# Interface mutations in a minibinder against a Synechococcales acetyltransferase

The target was an acetyltransferase from Synechococcales, possibly a single domain of it. Its site was mostly helical, with an adjoining loop, and mixed hydrophobic, polar and charged side chains.

Target sequence: MSDGTTARADTSAINASDPSRQELEESIDQLAAYRDRLVKDVIGMGQRLKLPQKQVEFTLAQHPELQKIEAILAQLEAQKSEQI

Starting minibinder, 93 residues: MLSEEEILRRLREIMEEGVKELPPDFGYFIAVDANYENPDEPKFYGTLLLEPKPSGRIVGIVNIVLDPSEEIDEEIFERVRRRVRRIIRRALQ

A model of the two together, with the target as the first chain:
Amino acid sequence: MSDGTTARADTSAINASDPSRQELEESIDQLAAYRDRLVKDVIGMGQRLKLPQKQVEFTLAQHPELQKIEAILAQLEAQKSEQI
Amino acid sequence: MLSEEEILRRLREIMEEGVKELPPDFGYFIAVDANYENPDEPKFYGTLLLEPKPSGRIVGIVNIVLDPSEEIDEEIFERVRRRVRRIIRRALQ
């Protein structure tokens, strides 16, 4: 076993500007969990206020932070798909 | 011992301090959250995404998970700060 010689260090040749697949996956998981809690909060408020389901669905569709998170999740998924 | 509000505030503050190094046209997204509804393990989350153009390609990610059952102290926050700084500086190279 030749510990003093490495024929190649190919793992150092990475596109440094892009996040790794693992970083993308972790961010997707964390943001999806955050989105789910926000959705649960909106639904819970609707149940407490006895709002019609269509009104709750409209509120979710118009929620600015949820729209931003969904756009970010879509972007993260797209970048993850680029990396196999 | 720090409260939930203080821990989440500290995480956001560290990320907001870090992004001050970014140029004006360099976008970012920061989210912090606490999940006590998970019956198995409550967690504190922090996410920083670096998004240099409004069209939104993500070029840097910091994902932080802190366990409130552990002691969360200044050493942990300093470790988060170093990681945030490292990722931001790498994205600027």

All structures and effects were computed, not measured experimentally. Each variant was made from, and compared with, the best design so far, called the reference.

## The first strand and its surroundings

The binder mutations F29L and I58S together sent computed binding sharply down. In strand 1, Phe29 had rested against target Leu31, Lys68, Ile69 and Ile72, while loop residue Ile58 had covered target Leu76. The variant could not be placed reliably, possibly because both hydrophobic contacts were trimmed at once.

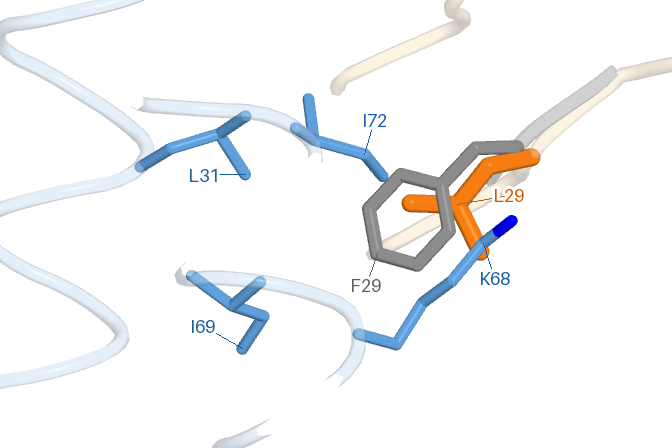
F29L overlaid on the earlier pose near target Leu31, Lys68, Ile69 and Ile72, with the old side chain gray, the new orange and target residues blue. The close-ups each come from a single predicted structure, whose polar contacts are dashed; the text counts only contacts that most of the models share.

With E51S in strand 2 and V65K in strand 3, the design scored above the start and became the reference. Neither new side chain held a steady target contact, although binder Ile58 gained packing against target Gln79. The contacts offered no clear explanation.

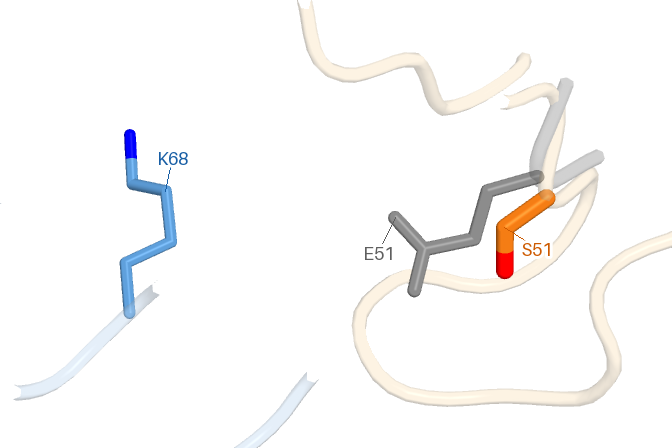
E51S beside target Lys68.

A34V, N35D and Y36R were expected to enhance affinity and were carried forward. Binder Asn35 had only grazed target Ala33, whereas Asp35 formed a salt bridge with target Arg37, joining the one from binder Asp33. Val34 and Arg36 made little or no contact, so the added charge pair was the likeliest cause, though it was not tested alone.

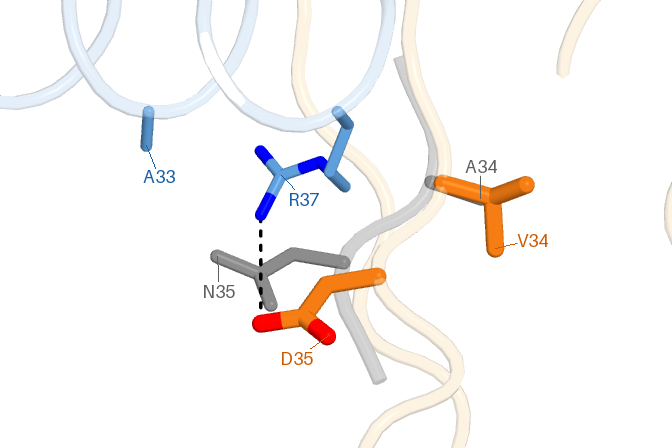
N35D and A34V with target Ala33 and Arg37.

V34Q left computed binding about level and was not kept. Both side chains merely brushed target Arg37, suggesting that polarity mattered little here.

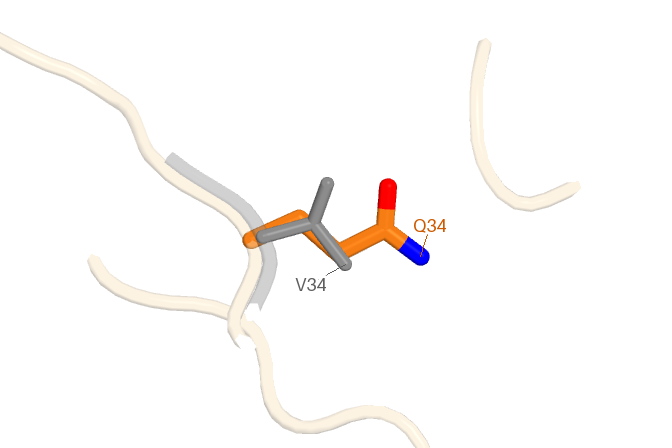
V34Q on the binder.

## The loop and the sheet face

The variant carrying R57M and I87T scored alongside the reference, which stayed. In the binder loop, Met57 still lay against target Gln79 but lacked the salt bridges from Arg57 to target Asp18 and Glu82. Binder position 87, in helix 2, made no steady contact. The bridges appeared dispensable in this setting.

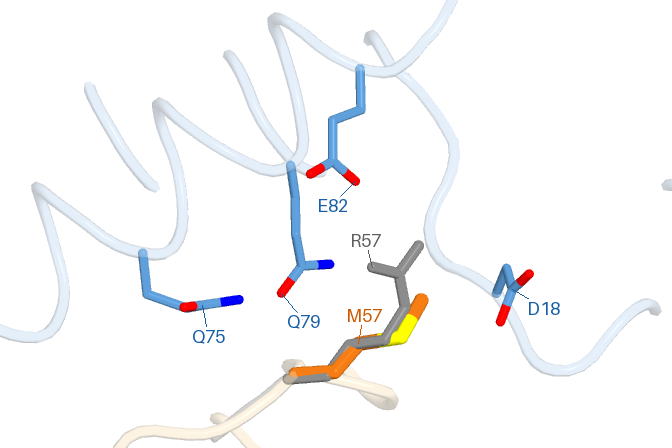
R57M with target Asp18, Gln75, Gln79 and Glu82.

Combining F29Y, D33R and G46H was expected to reduce affinity greatly. Binder Tyr29 gained a hydrogen bond to target Glu65, but Arg33 gave up the salt bridge to target Arg37 and put a like charge nearby. Target Gln30 bonded to Arg33 while losing its hydrogen bonds with the binder's Gly46 backbone and Thr47. Charge reversal and crowding on strand 2 were both plausible causes.

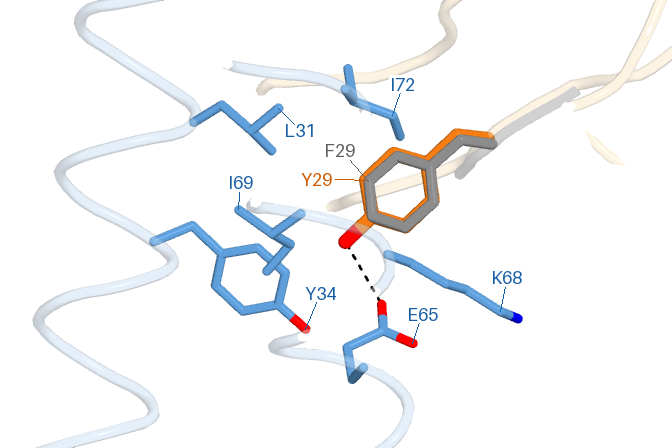
F29Y among target Leu31, Tyr34, Glu65, Lys68, Ile69 and Ile72.

Computed binding fell steeply with R57V, I58K and I64T, and no dependable pose emerged. Binder Ile58 had packed against target Gln75 and Leu76, a surface probably ill suited to a charged lysine. Valine could not replace the salt bridges of binder Arg57, while Ile64 had hardly reached the target.

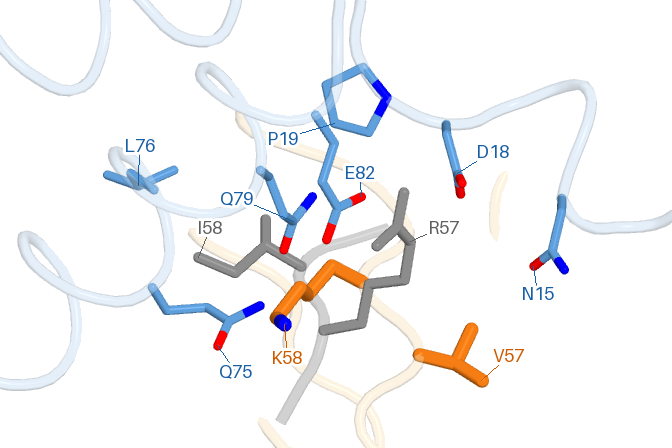
I58K and R57V overlaid on the earlier pose near target Asp18, Gln75, Leu76, Gln79 and Glu82.

R90I, in helix 2, made no appreciable difference to predicted affinity and was set aside. The isoleucine settled against target Ser17, while binder Arg57 lost its bridge to target Asp18 and binder Leu49 left target Ile72.

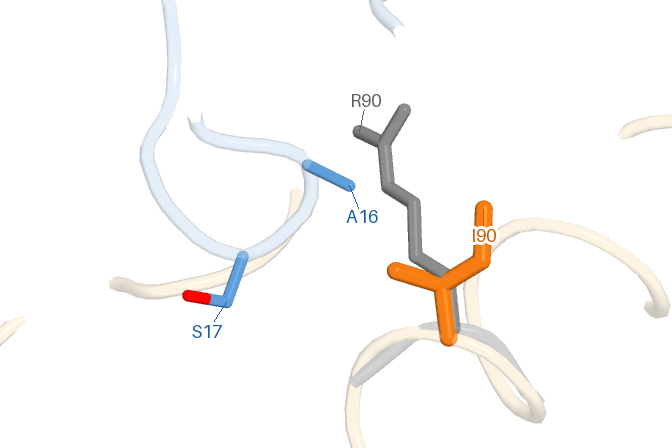
R90I near target Ala16 and Ser17, with the old binder overlaid on the new pose.

Paired, V34F and R57Q scored below the reference. Binder Phe34 found no steady partner, and Gln57 kept contact with target Gln79 without either salt bridge. Methionine had lost the same bridges at no evident cost, so their absence alone did not explain the decline.

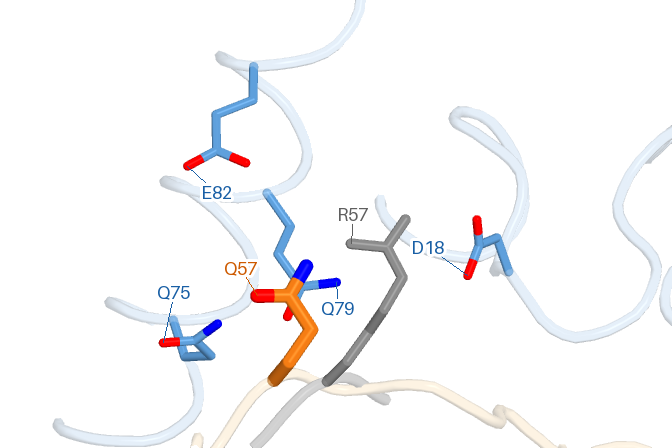
R57Q with target Asp18, Gln75, Gln79 and Glu82.

D35N, R57K and K65V lowered computed binding. Two of these restored starting residues, and the neutral Asn35 gave up the salt bridge to target Arg37. Binder Lys57 reached target Asp18 but no longer Glu82 or Gln79. The result fitted a useful role for Asp35 without isolating it.

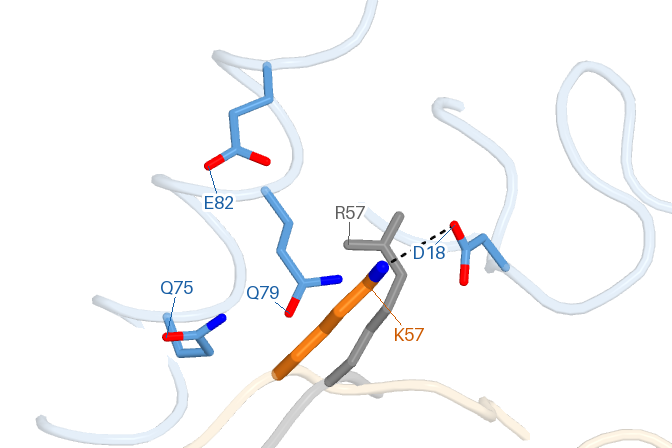
R57K with target Asp18, Gln75, Gln79 and Glu82.

A variant with V32N, G46H and R83I scored far below the reference. Binder His46 kept the backbone hydrogen bond to target Gln30, but binder Asn63 lost its contacts with target Glu23 and Glu26. Positions 32 and 83 had little or no target contact. Both variants containing G46H had fared badly, suggesting that a bulky ring in place of glycine disturbed the fit of the sheet.

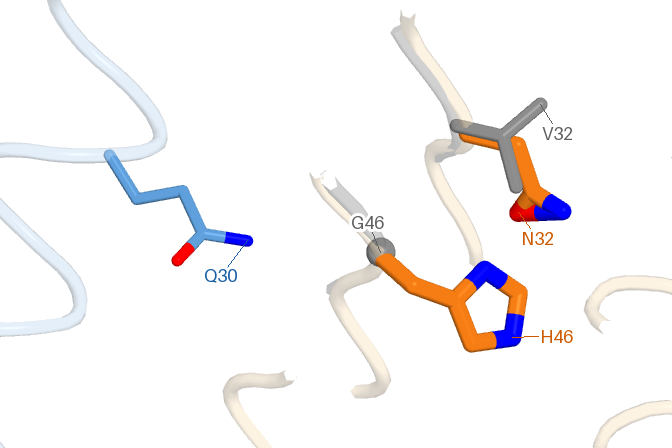
G46H and V32N with target Gln30.

F29L, V34I and I87V were together expected to reduce affinity. Binder Leu29 retained target Lys68 and Ile72 and exchanged Glu65 for Leu31, while the other two positions stayed peripheral. Binder Asp35 and Leu49 also lost packing. Leucine may have filled this patch less fully than the broad phenylalanine ring.

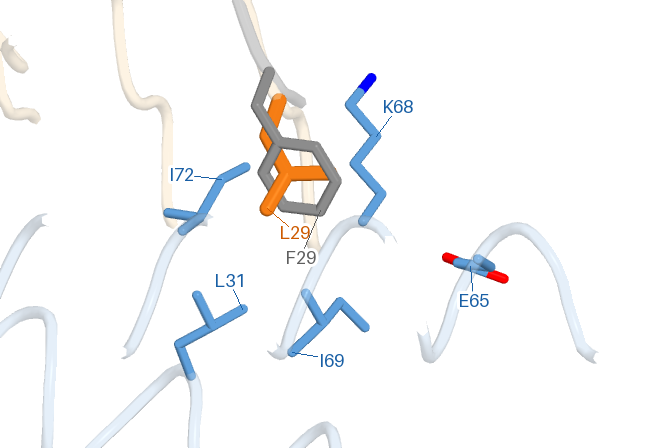
F29L among target Leu31, Glu65, Lys68, Ile69 and Ile72.

## The strands and the second helix

Computed binding held steady with I64V, L66A and D67K, in and just after strand 3, and the reference was retained. None of these positions engaged the target closely. Elsewhere, binder Asp35 lost its bridge to target Arg37 as binder Arg83 gained one to target Glu23, among other shifts that may have offset each other.

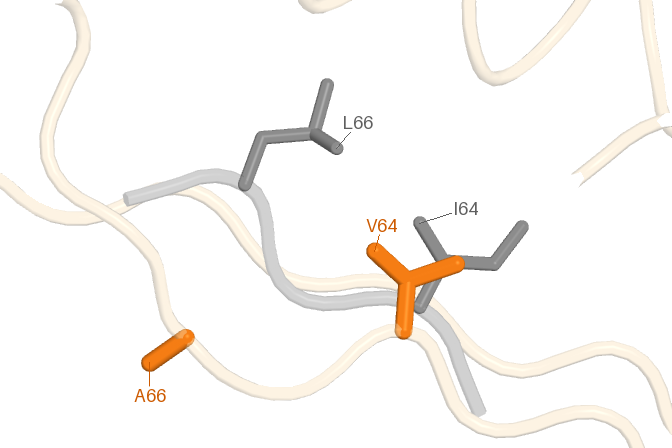
I64V and L66A on the binder.

K43R scored level with the reference and was not adopted. This strand 2 position kept its positive charge and had no lasting target contact in either form.

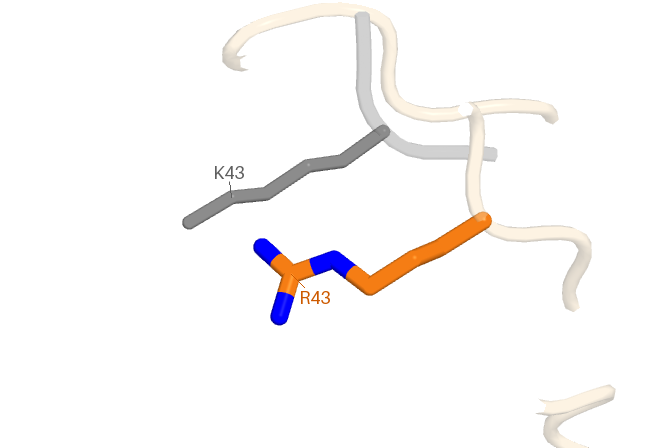
K43R on the binder.

R86P was expected to leave affinity much as it was and was not retained. Proline can disrupt a helix, but no penalty appeared at this helix 2 position, where neither residue steadily met the target.

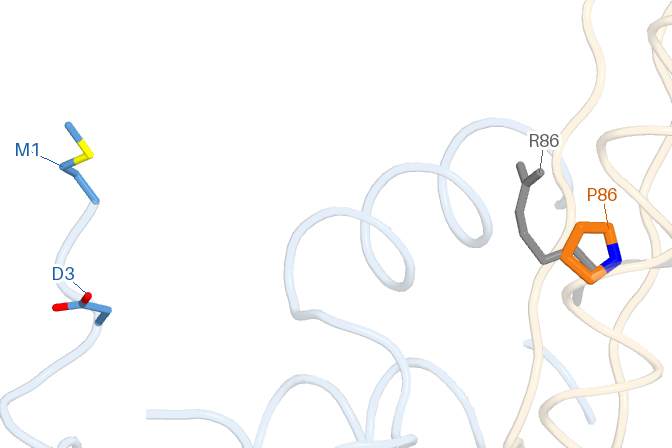
R86P with target Met1 and Asp3.

After F29A and N63Q, computed binding dropped far below that of the reference. Binder Ala29 only skimmed target Ile72, where phenylalanine had packed against Glu65, Lys68 and Ile72. In strand 3, Gln63 traded a hydrogen bond to the target Glu23 backbone for bonds to target Ser27 and Gln30. Loss of the ring seemed the likelier cause, though the two mutations were not separated.

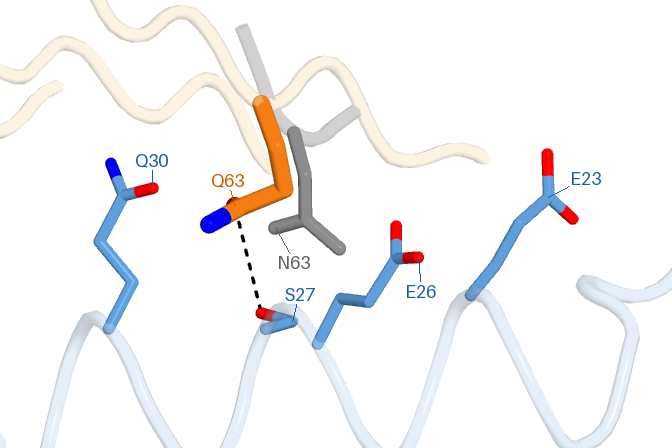
N63Q with target Glu23, Glu26, Ser27 and Gln30.

V34I alone scored about the same as the reference and was dropped. Like valine, isoleucine scarcely reached target Arg37. This pointed to F29L or I87V as the source of the earlier decline in which all three had been combined.

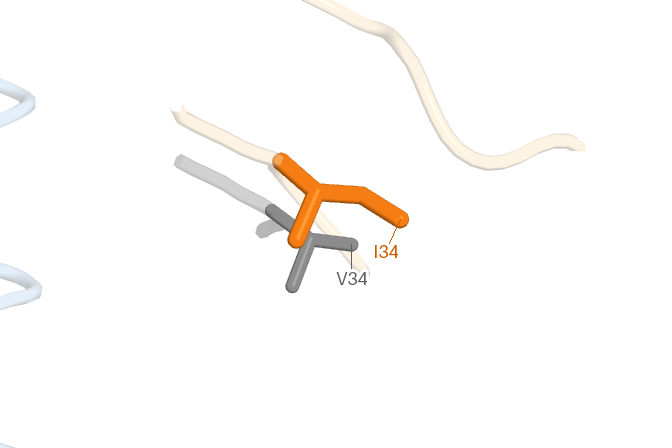
V34I on the binder.

D33E with V34P brought computed binding down. Binder Glu33 preserved the salt bridge to target Arg37 and the contact with target Tyr34, but no longer packed against the arginine. The longer acid may have fitted less closely, or proline, which lacks a backbone amide hydrogen, may have distorted strand 1.

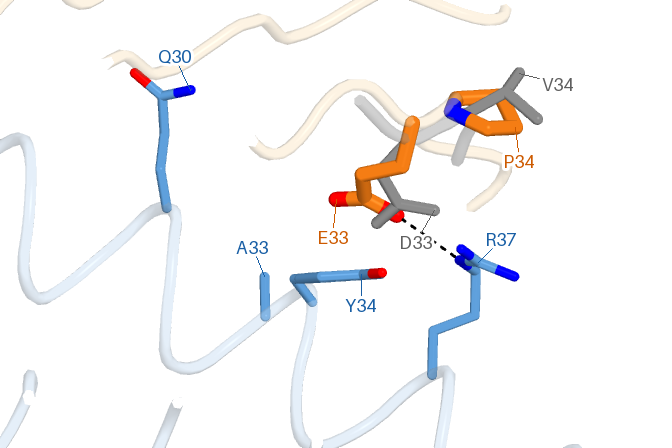
D33E and V34P with target Gln30, Ala33, Tyr34 and Arg37.

N63L was expected to enhance affinity and became the reference. Binder Asn63 had hydrogen-bonded to the target Glu23 backbone and packed against target Glu26 and Ser27. Leucine gave up that bond, kept the packing and extended it to target Gln30. These polar residues also present carbon-rich surfaces along their helix, and covering them was apparently worth more than the hydrogen bond.

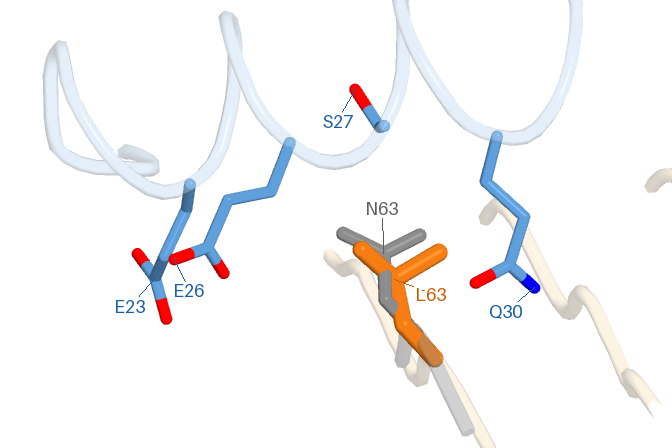
N63L with target Glu23, Glu26, Ser27 and Gln30.

## The whole interface

The best design carried A34V, N35D, Y36R, E51S, N63L and V65K. It scored far above the start, with a confidently predicted interface.

Final sequence: MLSEEEILRRLREIMEEGVKELPPDFGYFIAVDVDRENPDEPKFYGTLLLSPKPSGRIVGIVLIKLDPSEEIDEEIFERVRRRVRRIIRRALQ

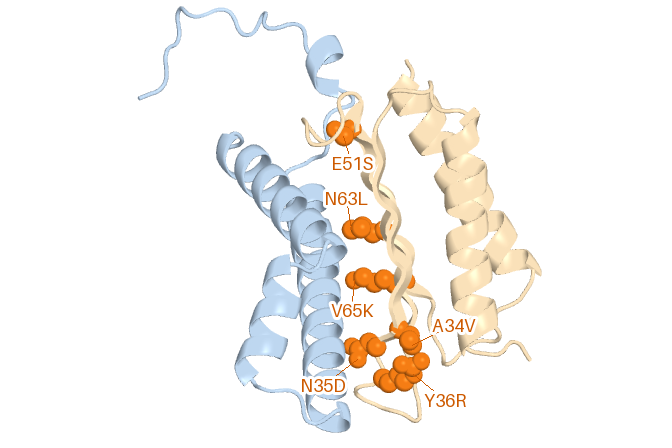
The final complex, with the target pale blue, the binder pale orange and side chains that differ from the start as orange spheres.

The predictions favored a binder with hydrophobic side chains spread across its sheet and loop: Phe29 on the target patch around Leu31, Ile69 and Ile72, Ile58 on target Leu76, Ile61 near target Pro19 and Leu24, and Leu63 along target Glu26, Ser27 and Gln30. They also favored aspartates at binder positions 33 and 35 to pair with target Arg37. In the modelled complex, binder Ala31 met target Tyr34, while binder Tyr45, Gly46 and Thr47 held target Gln30 through packing and hydrogen bonds. Binder Arg57 bridged target Asp18 and Glu82, although methionine was tolerated there.

The predictions disfavored variants with a smaller side chain at binder position 29, a polar or charged one at 58, histidine at 46, a positive charge at 33 or proline at 34. Each was seen only alongside other mutations, so these cautions remained inferences.